The target is a GRAM domain-containing protein from Gordonia.

Target sequence: MSDDSPLATWQAARSMGKMAVPGELQLTRTHVIFEPKSKRAAGARFSVRLSFVAAVGTAPGTGKFFSGGKRERLCVTLGDGSEWLFVMGGLDDVTQRIRERLGGQR

Starting nanobody sequence: EVQLVESGGGLVQPGGSLTLSCAASGFTFRYANMAWYRQAPGKKRELVAGIDFLGFRDYMDSVKGRFTISRDNAKNSVYLQMNSLRAEDTAVYYCAAADASDPDTIYWGQGTLVTVSS

Predicted structure:
Amino acid sequence: MSDDSPLATWQAARSMGKMAVPGELQLTRTHVIFEPKSKRAAGARFSVRLSFVAAVGTAPGTGKFFSGGKRERLCVTLGDGSEWLFVMGGLDDVTQRIRERLGGQR
Amino acid sequence: EVQLVESGGGLVQPGGSLTLSCAASGFTFRYANMAWYRQAPGKKRELVAGIDFLGFRDYMDSVKGRFTISRDNAKNSVYLQMNSLRAEDTAVYYCAAADASDPDTIYWGQGTLVTVSS
Repeated sequence: MSDDSPLATWQAARSMGKMAVPGELQLTRTHVIFEPKSKRAAGARFSVRLSFVAAVGTAPGTGKFFSGGKRERLCVTLGDGSEWLFVMGGLDDVTQRIRERLGGQR
Repeated sequence: EVQLVESGGGLVQPGGSLTLSCAASGFTFRYANMAWYRQAPGKKRELVAGIDFLGFRDYMDSVKGRFTISRDNAKNSVYLQMNSLRAEDTAVYYCAAADASDPDTIYWGQGTLVTVSS
């Protein structure tokens, strides 16, 4: 087990279609991690190495309040082209912090 | 059983203020997205204000700056502070809730009437 303590954490929800699974987005020295709050939602957990993150930016909201909301979502694009979406505050802060780490991992 | 009980409606003069309250039970409030909708006679029910479980607020354009939605997770309650009321705000106001992980199941209260008239 590596000691990969978070450098930053944010309250977030992973956006999966209409659903928003509550949890915590974490940035470590080597990974971006999403930990769902509920064990029943363990399938929404992920951990990806920063070296596999191709880009971080935003994606538009869903347009309906109860279906993920109208606010922009964090979009983490992986090297295989897949996109992971998160509803959260502080989009400028999270984007900047991840991009800073991407420069160090390339 | 899910229950949403609105209160605070009434008759008020233009320019006046009201506070609507919604007491919720029967679901995990801290993970729910909460909203106020309204419906005037002959019109479709419309979103007035929403507050998601992360605390982000959304408002329809005509109420921005006049209405404020808030929530108290310790009291399982959501509120709508309505200031600078206008005749066009007259409607039945409904509290609505959905768990963020199950957004297709929306629960509704019975509504509380707000009348803005001189």

All structures and binding outcomes described here are computed predictions, not measurements.

## Variant 1: G50I, I51L and P103I

For the variant combining G50I, I51L and P103I, predicted affinity declines sharply. In the starting design, which remains the reference, G50 and I51 of CDR2 only graze target F65, while P103 of CDR3 rests on target K18 and M19. The variant cannot be placed reliably on the target. A branched side chain in place of glycine may crowd F65, but no single replacement can be blamed.

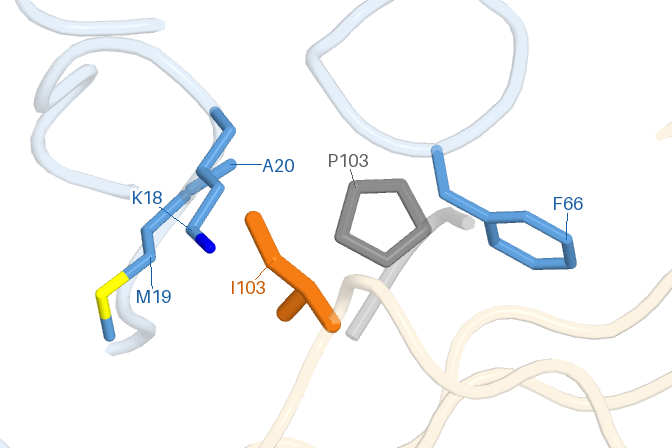
P103I near target K18, M19, A20 and F66, with the old side chain gray, the new one orange and target residues blue. Throughout, dashed lines are the polar contacts of just the one model drawn; a bond that most other predictions lack is treated as absent in the text.

## Variant 2: P103F

P103F yields a binder predicted to grip the target about as firmly as the reference does. The phenylalanine exchanges proline's contacts with target K18 and M19 for the nonpolar V21 and A41. New packing appears elsewhere, but binder A100 loses its backbone hydrogen bond to target A20, and binder D104 its salt bridge to K18. Gains and losses seem to cancel, and proline stays.

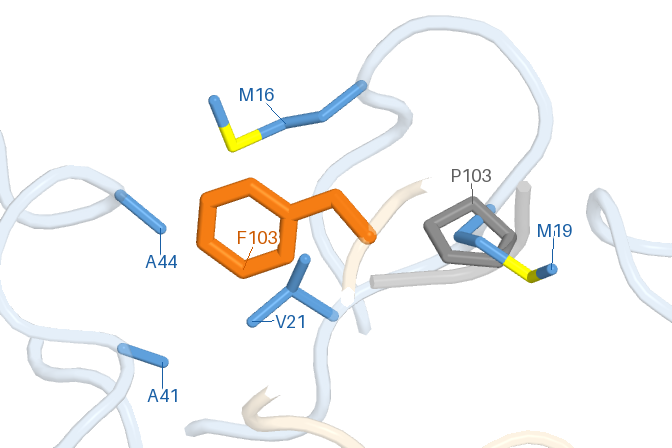
P103F near target M19, V21 and A41, with the old binder laid onto the new pose.

## Variant 3: N33T, A96L and I106E

With N33T, A96L and I106E, predicted engagement with the target fades. All three original side chains touch target F66, and N33 of CDR1 also meets its neighbour F65. No dependable pose emerges, and the set is dropped. Added bulk or a carboxylate beside the F66 ring could plausibly spoil its fit.

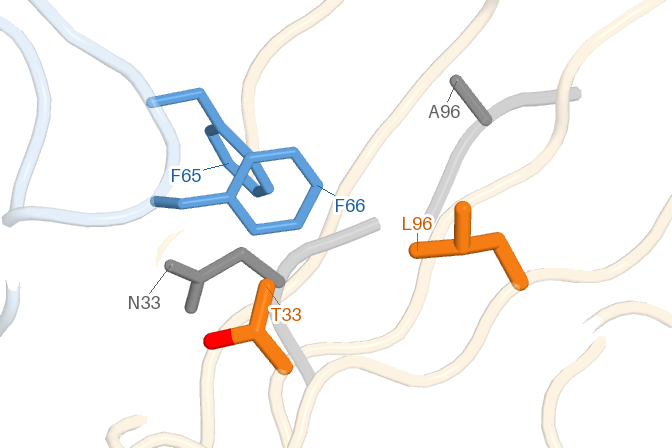
N33T and A96L beside target F65 and F66.

## Variant 4: Y31D, N33E and S101D

In a word, the prediction for Y31D, N33E and S101D together is worse. In the reference, binder Y31 lies against target P22 and K37, binder N33 against F65 and F66, and binder S101 just reaches M19 and A20. Three carboxylates arrive at once, and without a trustworthy pose their effects cannot be separated. The reference stands.

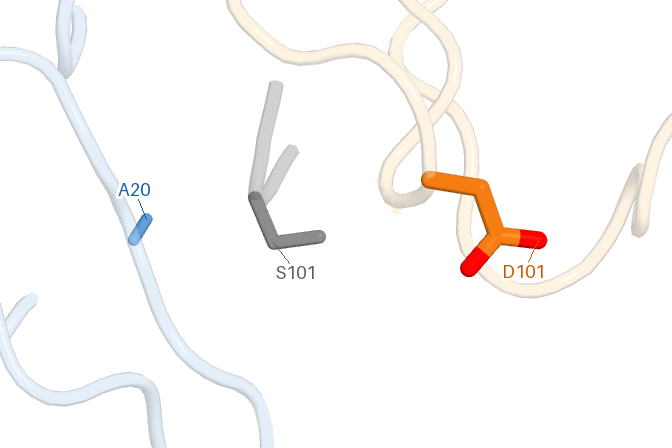
S101D near target A20, with the variant laid onto the earlier design's pose.

## Variant 5: F56W

For binding to the target, F56W is predicted to be neutral. This CDR2 phenylalanine sits against target G89, whereas tryptophan finds no consistent partner. The contact with G89 therefore seems to contribute little, and phenylalanine is retained.

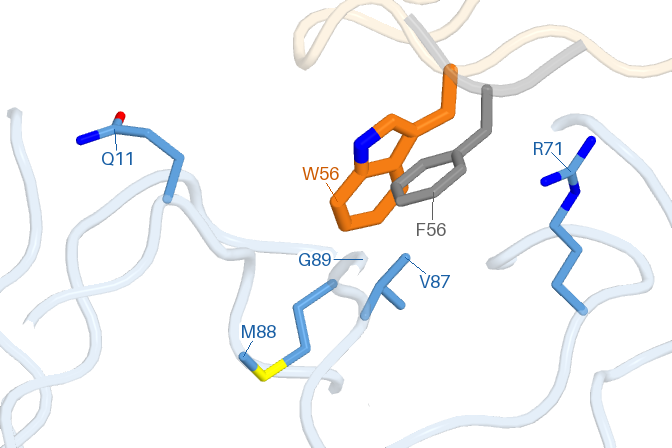
F56W near target R71, V87, M88 and G89.

## Variant 6: G50V, F53M and A98I

Modelling suggests that G50V, F53M and A98I together severely hinder recognition, and none is kept. In the reference, binder G50 skims target F65, binder F53 covers A13 and P22, and binder A98 touches F66. Branched side chains may leave too little room for the target's two rings, and methionine gives up a flat aromatic face. Both ideas are tentative, since the variant has no reliable pose.

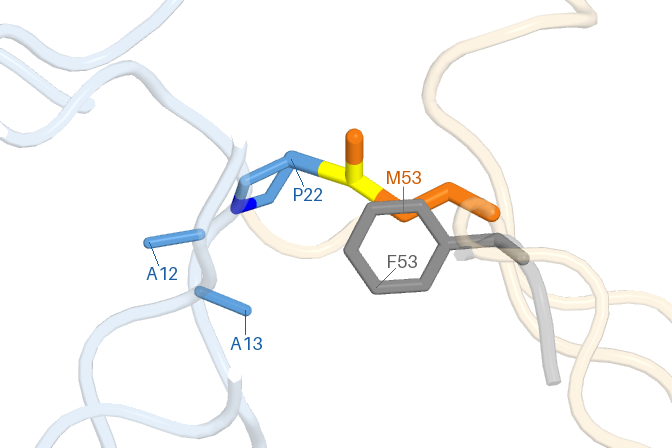
F53M near target A12, A13 and P22.

## Variant 7: A100K

For the A100K variant, computed affinity declines. A100 of CDR3 nestles against A20 on a target strand, and their backbones share a hydrogen bond. Lysine could form the same bond in principle, so its long, charged side chain is the likelier difficulty, although the pose is too uncertain to show this. Alanine stays.

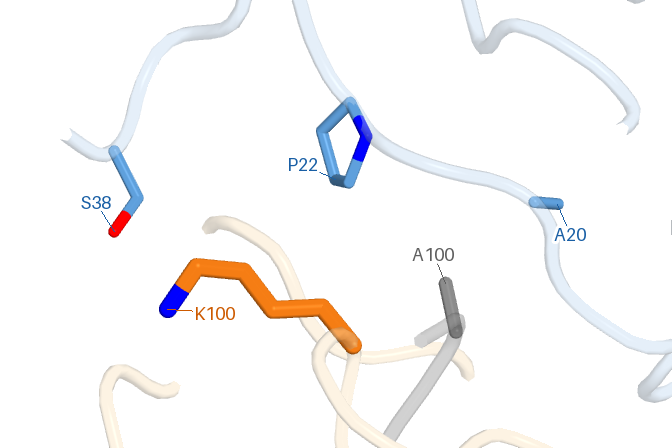
A100K near target A20, P22 and S38.

## Variant 8: Y31V

Y31V yields a binder expected to hold the target about as firmly as the reference does. Valine keeps the CDR1 contact with target K37 but does not reach P22. Elsewhere some packing is exchanged, and the backbone hydrogen bond between binder A100 and target A20 is lost. The aromatic ring appears dispensable, but removing it brings no advantage, so tyrosine remains.

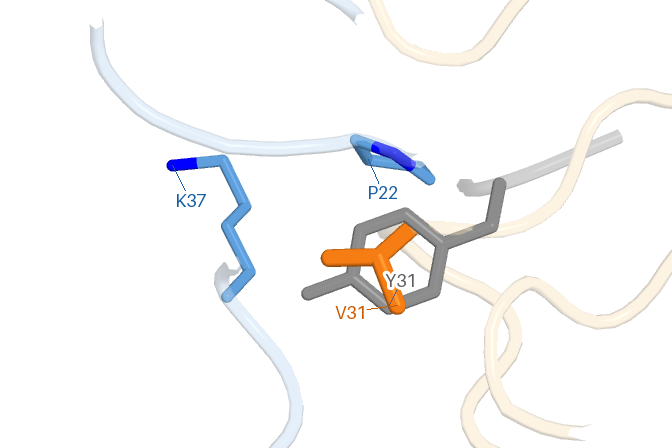
Y31V beside target P22 and K37.

## Variant 9: S101D

The S101D variant's predicted engagement with the target intensifies greatly. Where this CDR3 serine only brushes target M19 and A20, aspartate hydrogen-bonds to target S38 and lies against R40. A carboxylate probably suits this loop because it offers a hydroxyl donor among basic residues. Binder L47 and D58 also gain contact with target F65, although D58 loses its salt bridge to target K70.

This variant becomes the reference. The same replacement is part of variant 4, which shows how companions can conceal a useful change.

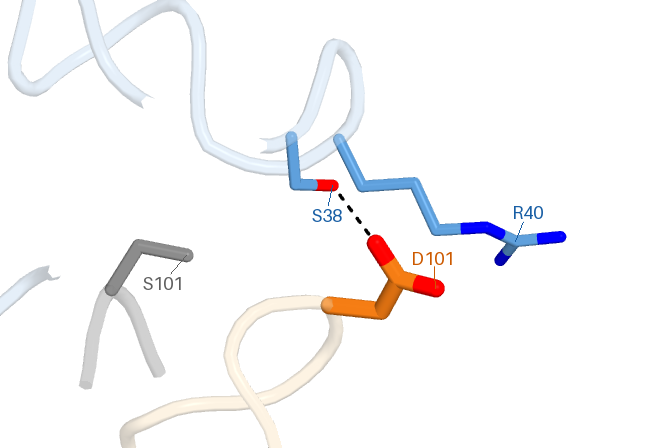
S101D with target S38 and R40, the old binder laid onto the new pose.

## Variant 10: N33Q

Summed up in a word, the prediction for N33Q is neutral. Glutamine keeps the uncharged amide, adds a methylene and meets target F65 and F66 as asparagine does. The extra length seems to be tolerated, and the reference is unchanged.

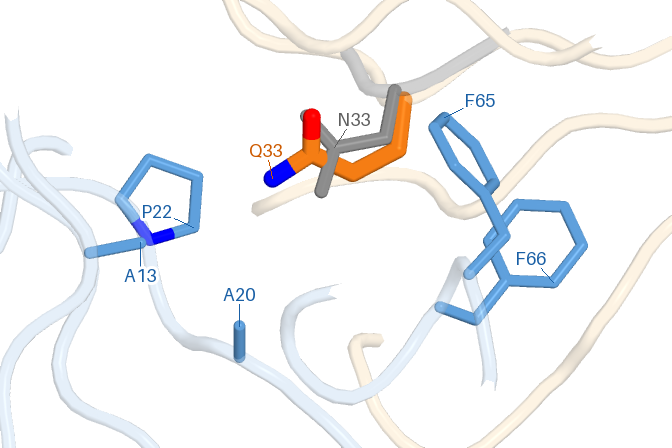
N33Q near target A20, F65 and F66.

## Variant 11: N33Y

For binding to the target, N33Y is computed to be detrimental. Tyrosine retains target F65 and F66, reaches M19 and A20, and hydrogen-bonds to the A20 backbone. The pose shifts, however. Binder D52 leaves F65 and forms a salt bridge with target R71, while binder F53 and F56 lose target A12 and M88, respectively. The large ring may win its contacts at the expense of CDR2, and it is not adopted.

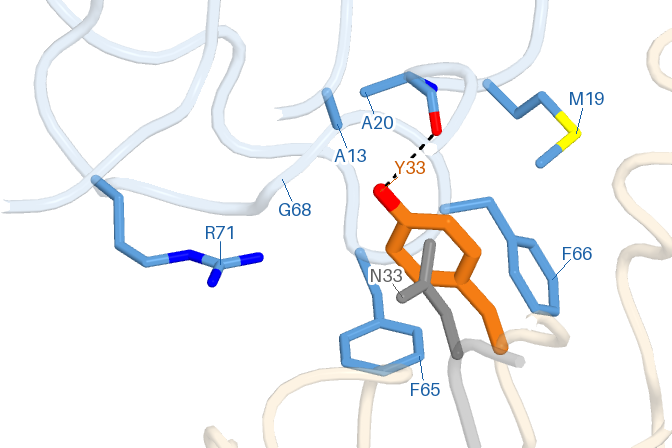
N33Y among target M19, A20, F65, F66 and R71.

## Variant 12: Y31E, D58L and P103M

The model suggests that Y31E, D58L and P103M together strongly hinder recognition. In the reference, binder Y31 contacts target K37, binder P103 contacts V21, and binder D58 touches F65 and K70 while hydrogen-bonding to the K70 backbone. A leucine side chain cannot make that bond, which may be part of the cost. No credible pose is available to apportion the loss, and the set is discarded.

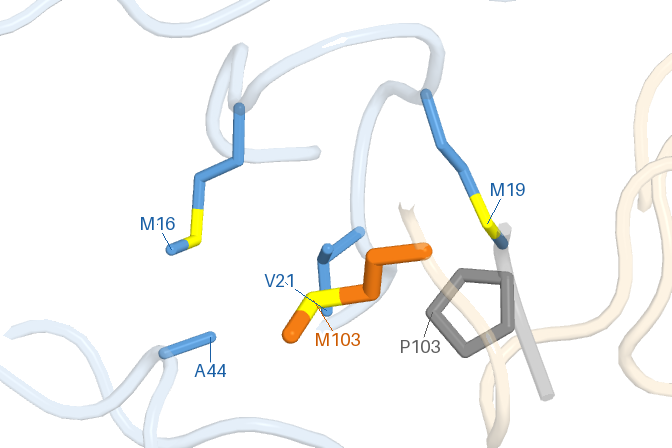
P103M near target M16, M19, V21 and A44.

## Variant 13: F53W

For the F53W variant, predicted affinity improves. Phenylalanine at this CDR2 position covers target A12, A13 and P22. Tryptophan gives up A13 but extends to Q11, G23 and K37, and binder L54 gains contact with A12. The broader indole probably spans these target strands more fully. F53W joins S101D in the reference.

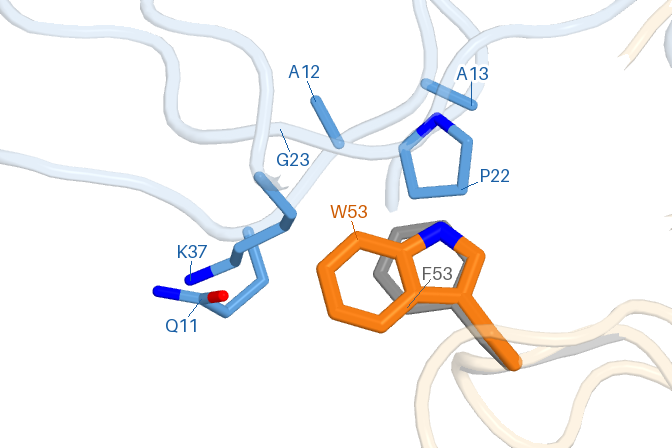
F53W against target Q11, A12, A13, P22, G23 and K37.

## Variant 14: N33Y

N33Y, now alongside W53, yields a binder predicted to grip less firmly than the reference. Tyrosine again bonds to the backbone of target A20 and widens its own packing, and binder D101 gains a salt bridge to target R40. Yet binder D52 again loses target F65, and W53 loses target A12 and G23. The repetition suggests that a bulky ring here unseats CDR2, so the replacement is set aside.

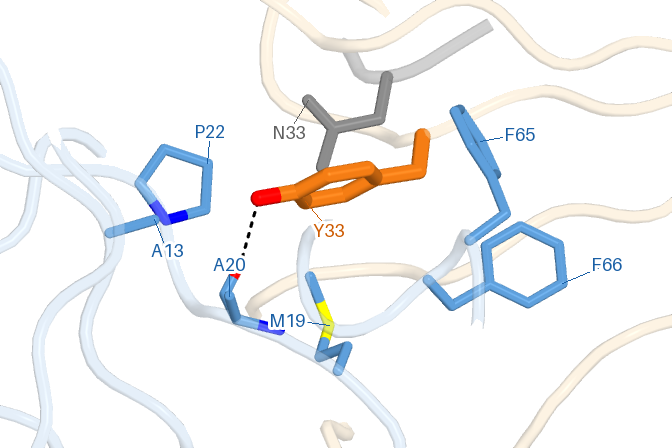
N33Y among target M19, A20, P22, F65 and F66.

## Variant 15: N33E

The N33E variant's modelled engagement fades markedly, and it is not kept. Glutamate touches target F66 but no longer F65, and binder D52, W53 and L54 all lose packing. Since the similarly sized glutamine is tolerated in variant 10, charge is the probable cause. A carboxylate is costly to strip of water beside aromatic rings.

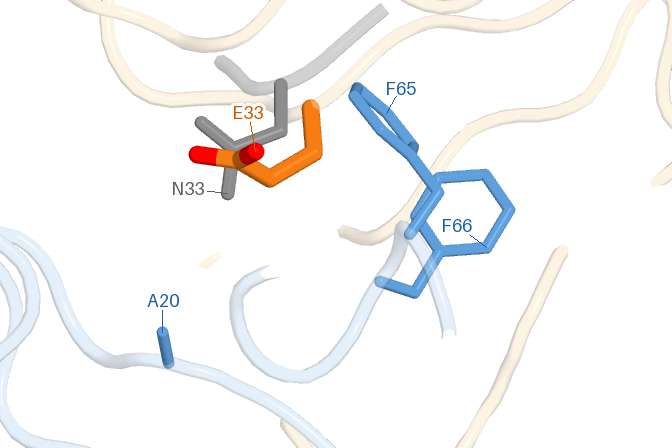
N33E near target A20, F65 and F66.

## Variant 16: N33Q, I51E and P103I

The one-word forecast for N33Q, I51E and P103I together is neutral. Binder Q33 keeps both target phenylalanines and adds hydrogen bonds to the backbones of target A20 and F66. Binder E51, like the isoleucine before it, hardly meets F65. Binder I103 retains target V21 but loses M19, and binder D104 and D52 part from M19 and F65, respectively. Lost packing may offset the new bonds, and the reference stands.

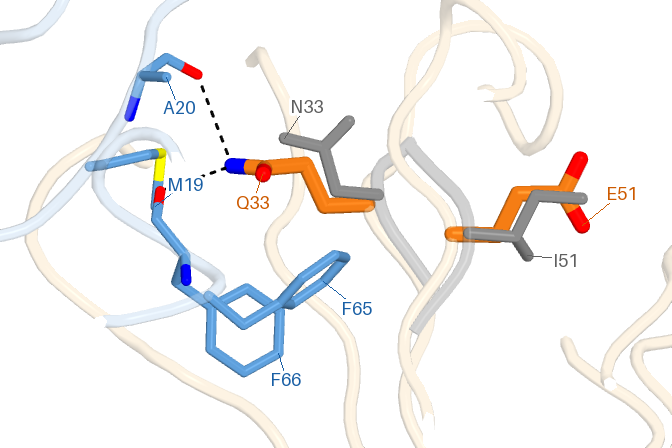
N33Q and I51E with target M19, A20, F65 and F66.

## Variant 17: Y31F

For target binding, Y31F is expected to be neutral. Either ring rests against target K37, so the tyrosine hydroxyl seems to add little, in keeping with the earlier tolerance of valine. The reference keeps tyrosine.

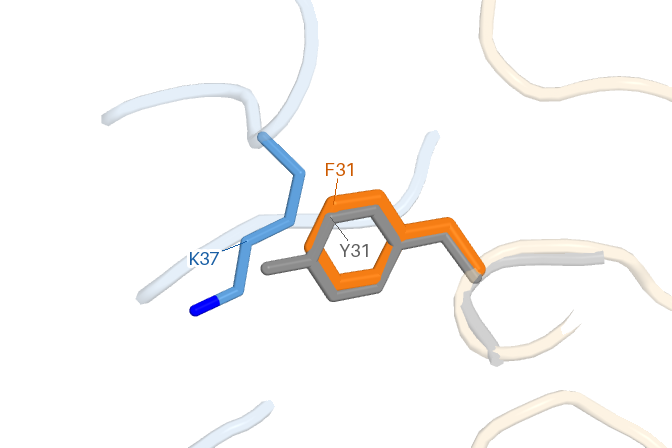
Y31F beside target K37.

## Variant 18: L54T, Y59F and P103G

Modelling indicates that L54T, Y59F and P103G together greatly hinder recognition, and they are dropped. Binder L54 fits against target Q11 and A12, whereas threonine scarcely reaches Q11. The backbone of binder Y59 hydrogen-bonds to target K70, whereas F59 has no lasting contact. Glycine surrenders most of proline's contact with target M19 and V21 and may loosen CDR3. Several parts of the interface thus weaken at once, and their shares of the loss are unknown.

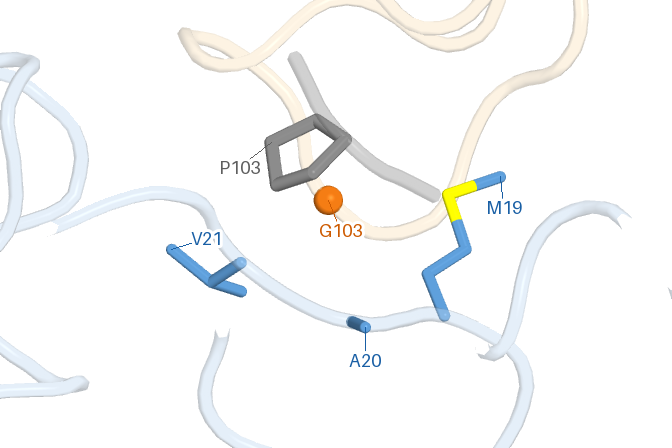
P103G near target M19, A20 and V21.

## Variant 19: N33Q, I51E and D99T

For the variant with N33Q, I51E and D99T, predicted affinity improves, and it becomes the reference. Binder Q33 again links the backbones of target A20 and F66 while lying against F65 and F66. Binder E51 only grazes F65, and CDR3 position 99 has no persistent target partner before or after. A close approach of like charges, binder K64 and target K70, disappears.

Unlike variant 16, this design keeps P103 and carries D99T, and its packing on target M19 and F65 survives. That may let the glutamine's bonds pay off, but the gain cannot be assigned to any one replacement.

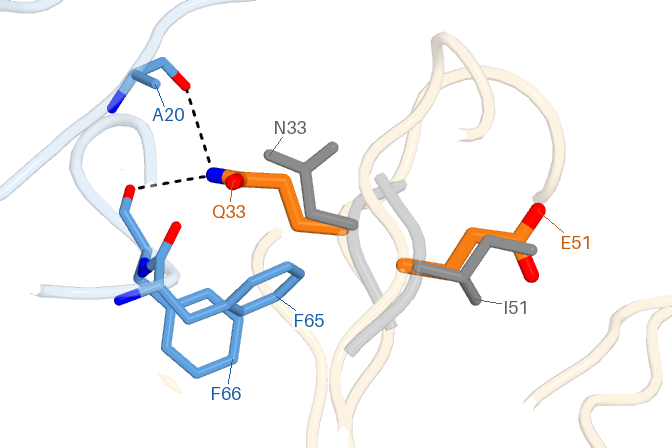
N33Q and I51E with target A20, F65 and F66.

## The resulting design

The best design overall carries N33Q, I51E, F53W, D99T and S101D, and is predicted to bind far better than the starting nanobody.

Final sequence: EVQLVESGGGLVQPGGSLTLSCAASGFTFRYAQMAWYRQAPGKKRELVAGEDWLGFRDYMDSVKGRFTISRDNAKNSVYLQMNSLRAEDTAVYYCAAATADDPDTIYWGQGTLVTVSS

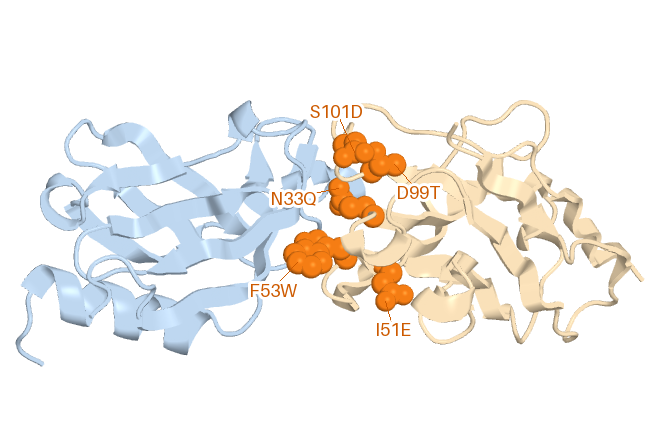
The whole final complex, with the target pale blue, the binder pale orange and side chains that differ from the start as orange spheres.

## What the target asks of a binder

The predictions favor a binder that surrounds target F65 and F66 with a largely nonpolar surface, here formed by binder A35, Y37, L47, A96, A98 and I106 and joined by D52 and D58. Beside those rings, binder position 33 does best with an uncharged amide, and glutamine can reach the target backbone. The clearest individual gains come from aspartate at 101, facing target S38 and R40, and tryptophan at 53, spread over the strands around target A12 and P22. Binder position 31 accepts valine or either tested ring against target K37.

The predictions disfavor tyrosine or glutamate at binder position 33 and lysine at 100. Less certainly, because the evidence comes from combined replacements, they favor small residues at 50, 96 and 98, leucine at 54, a nonpolar side chain at 103, and intact hydrogen bonds from 58 and 59 to target K70. Extra contacts at one position are unlikely to help if they pull CDR2 out of place.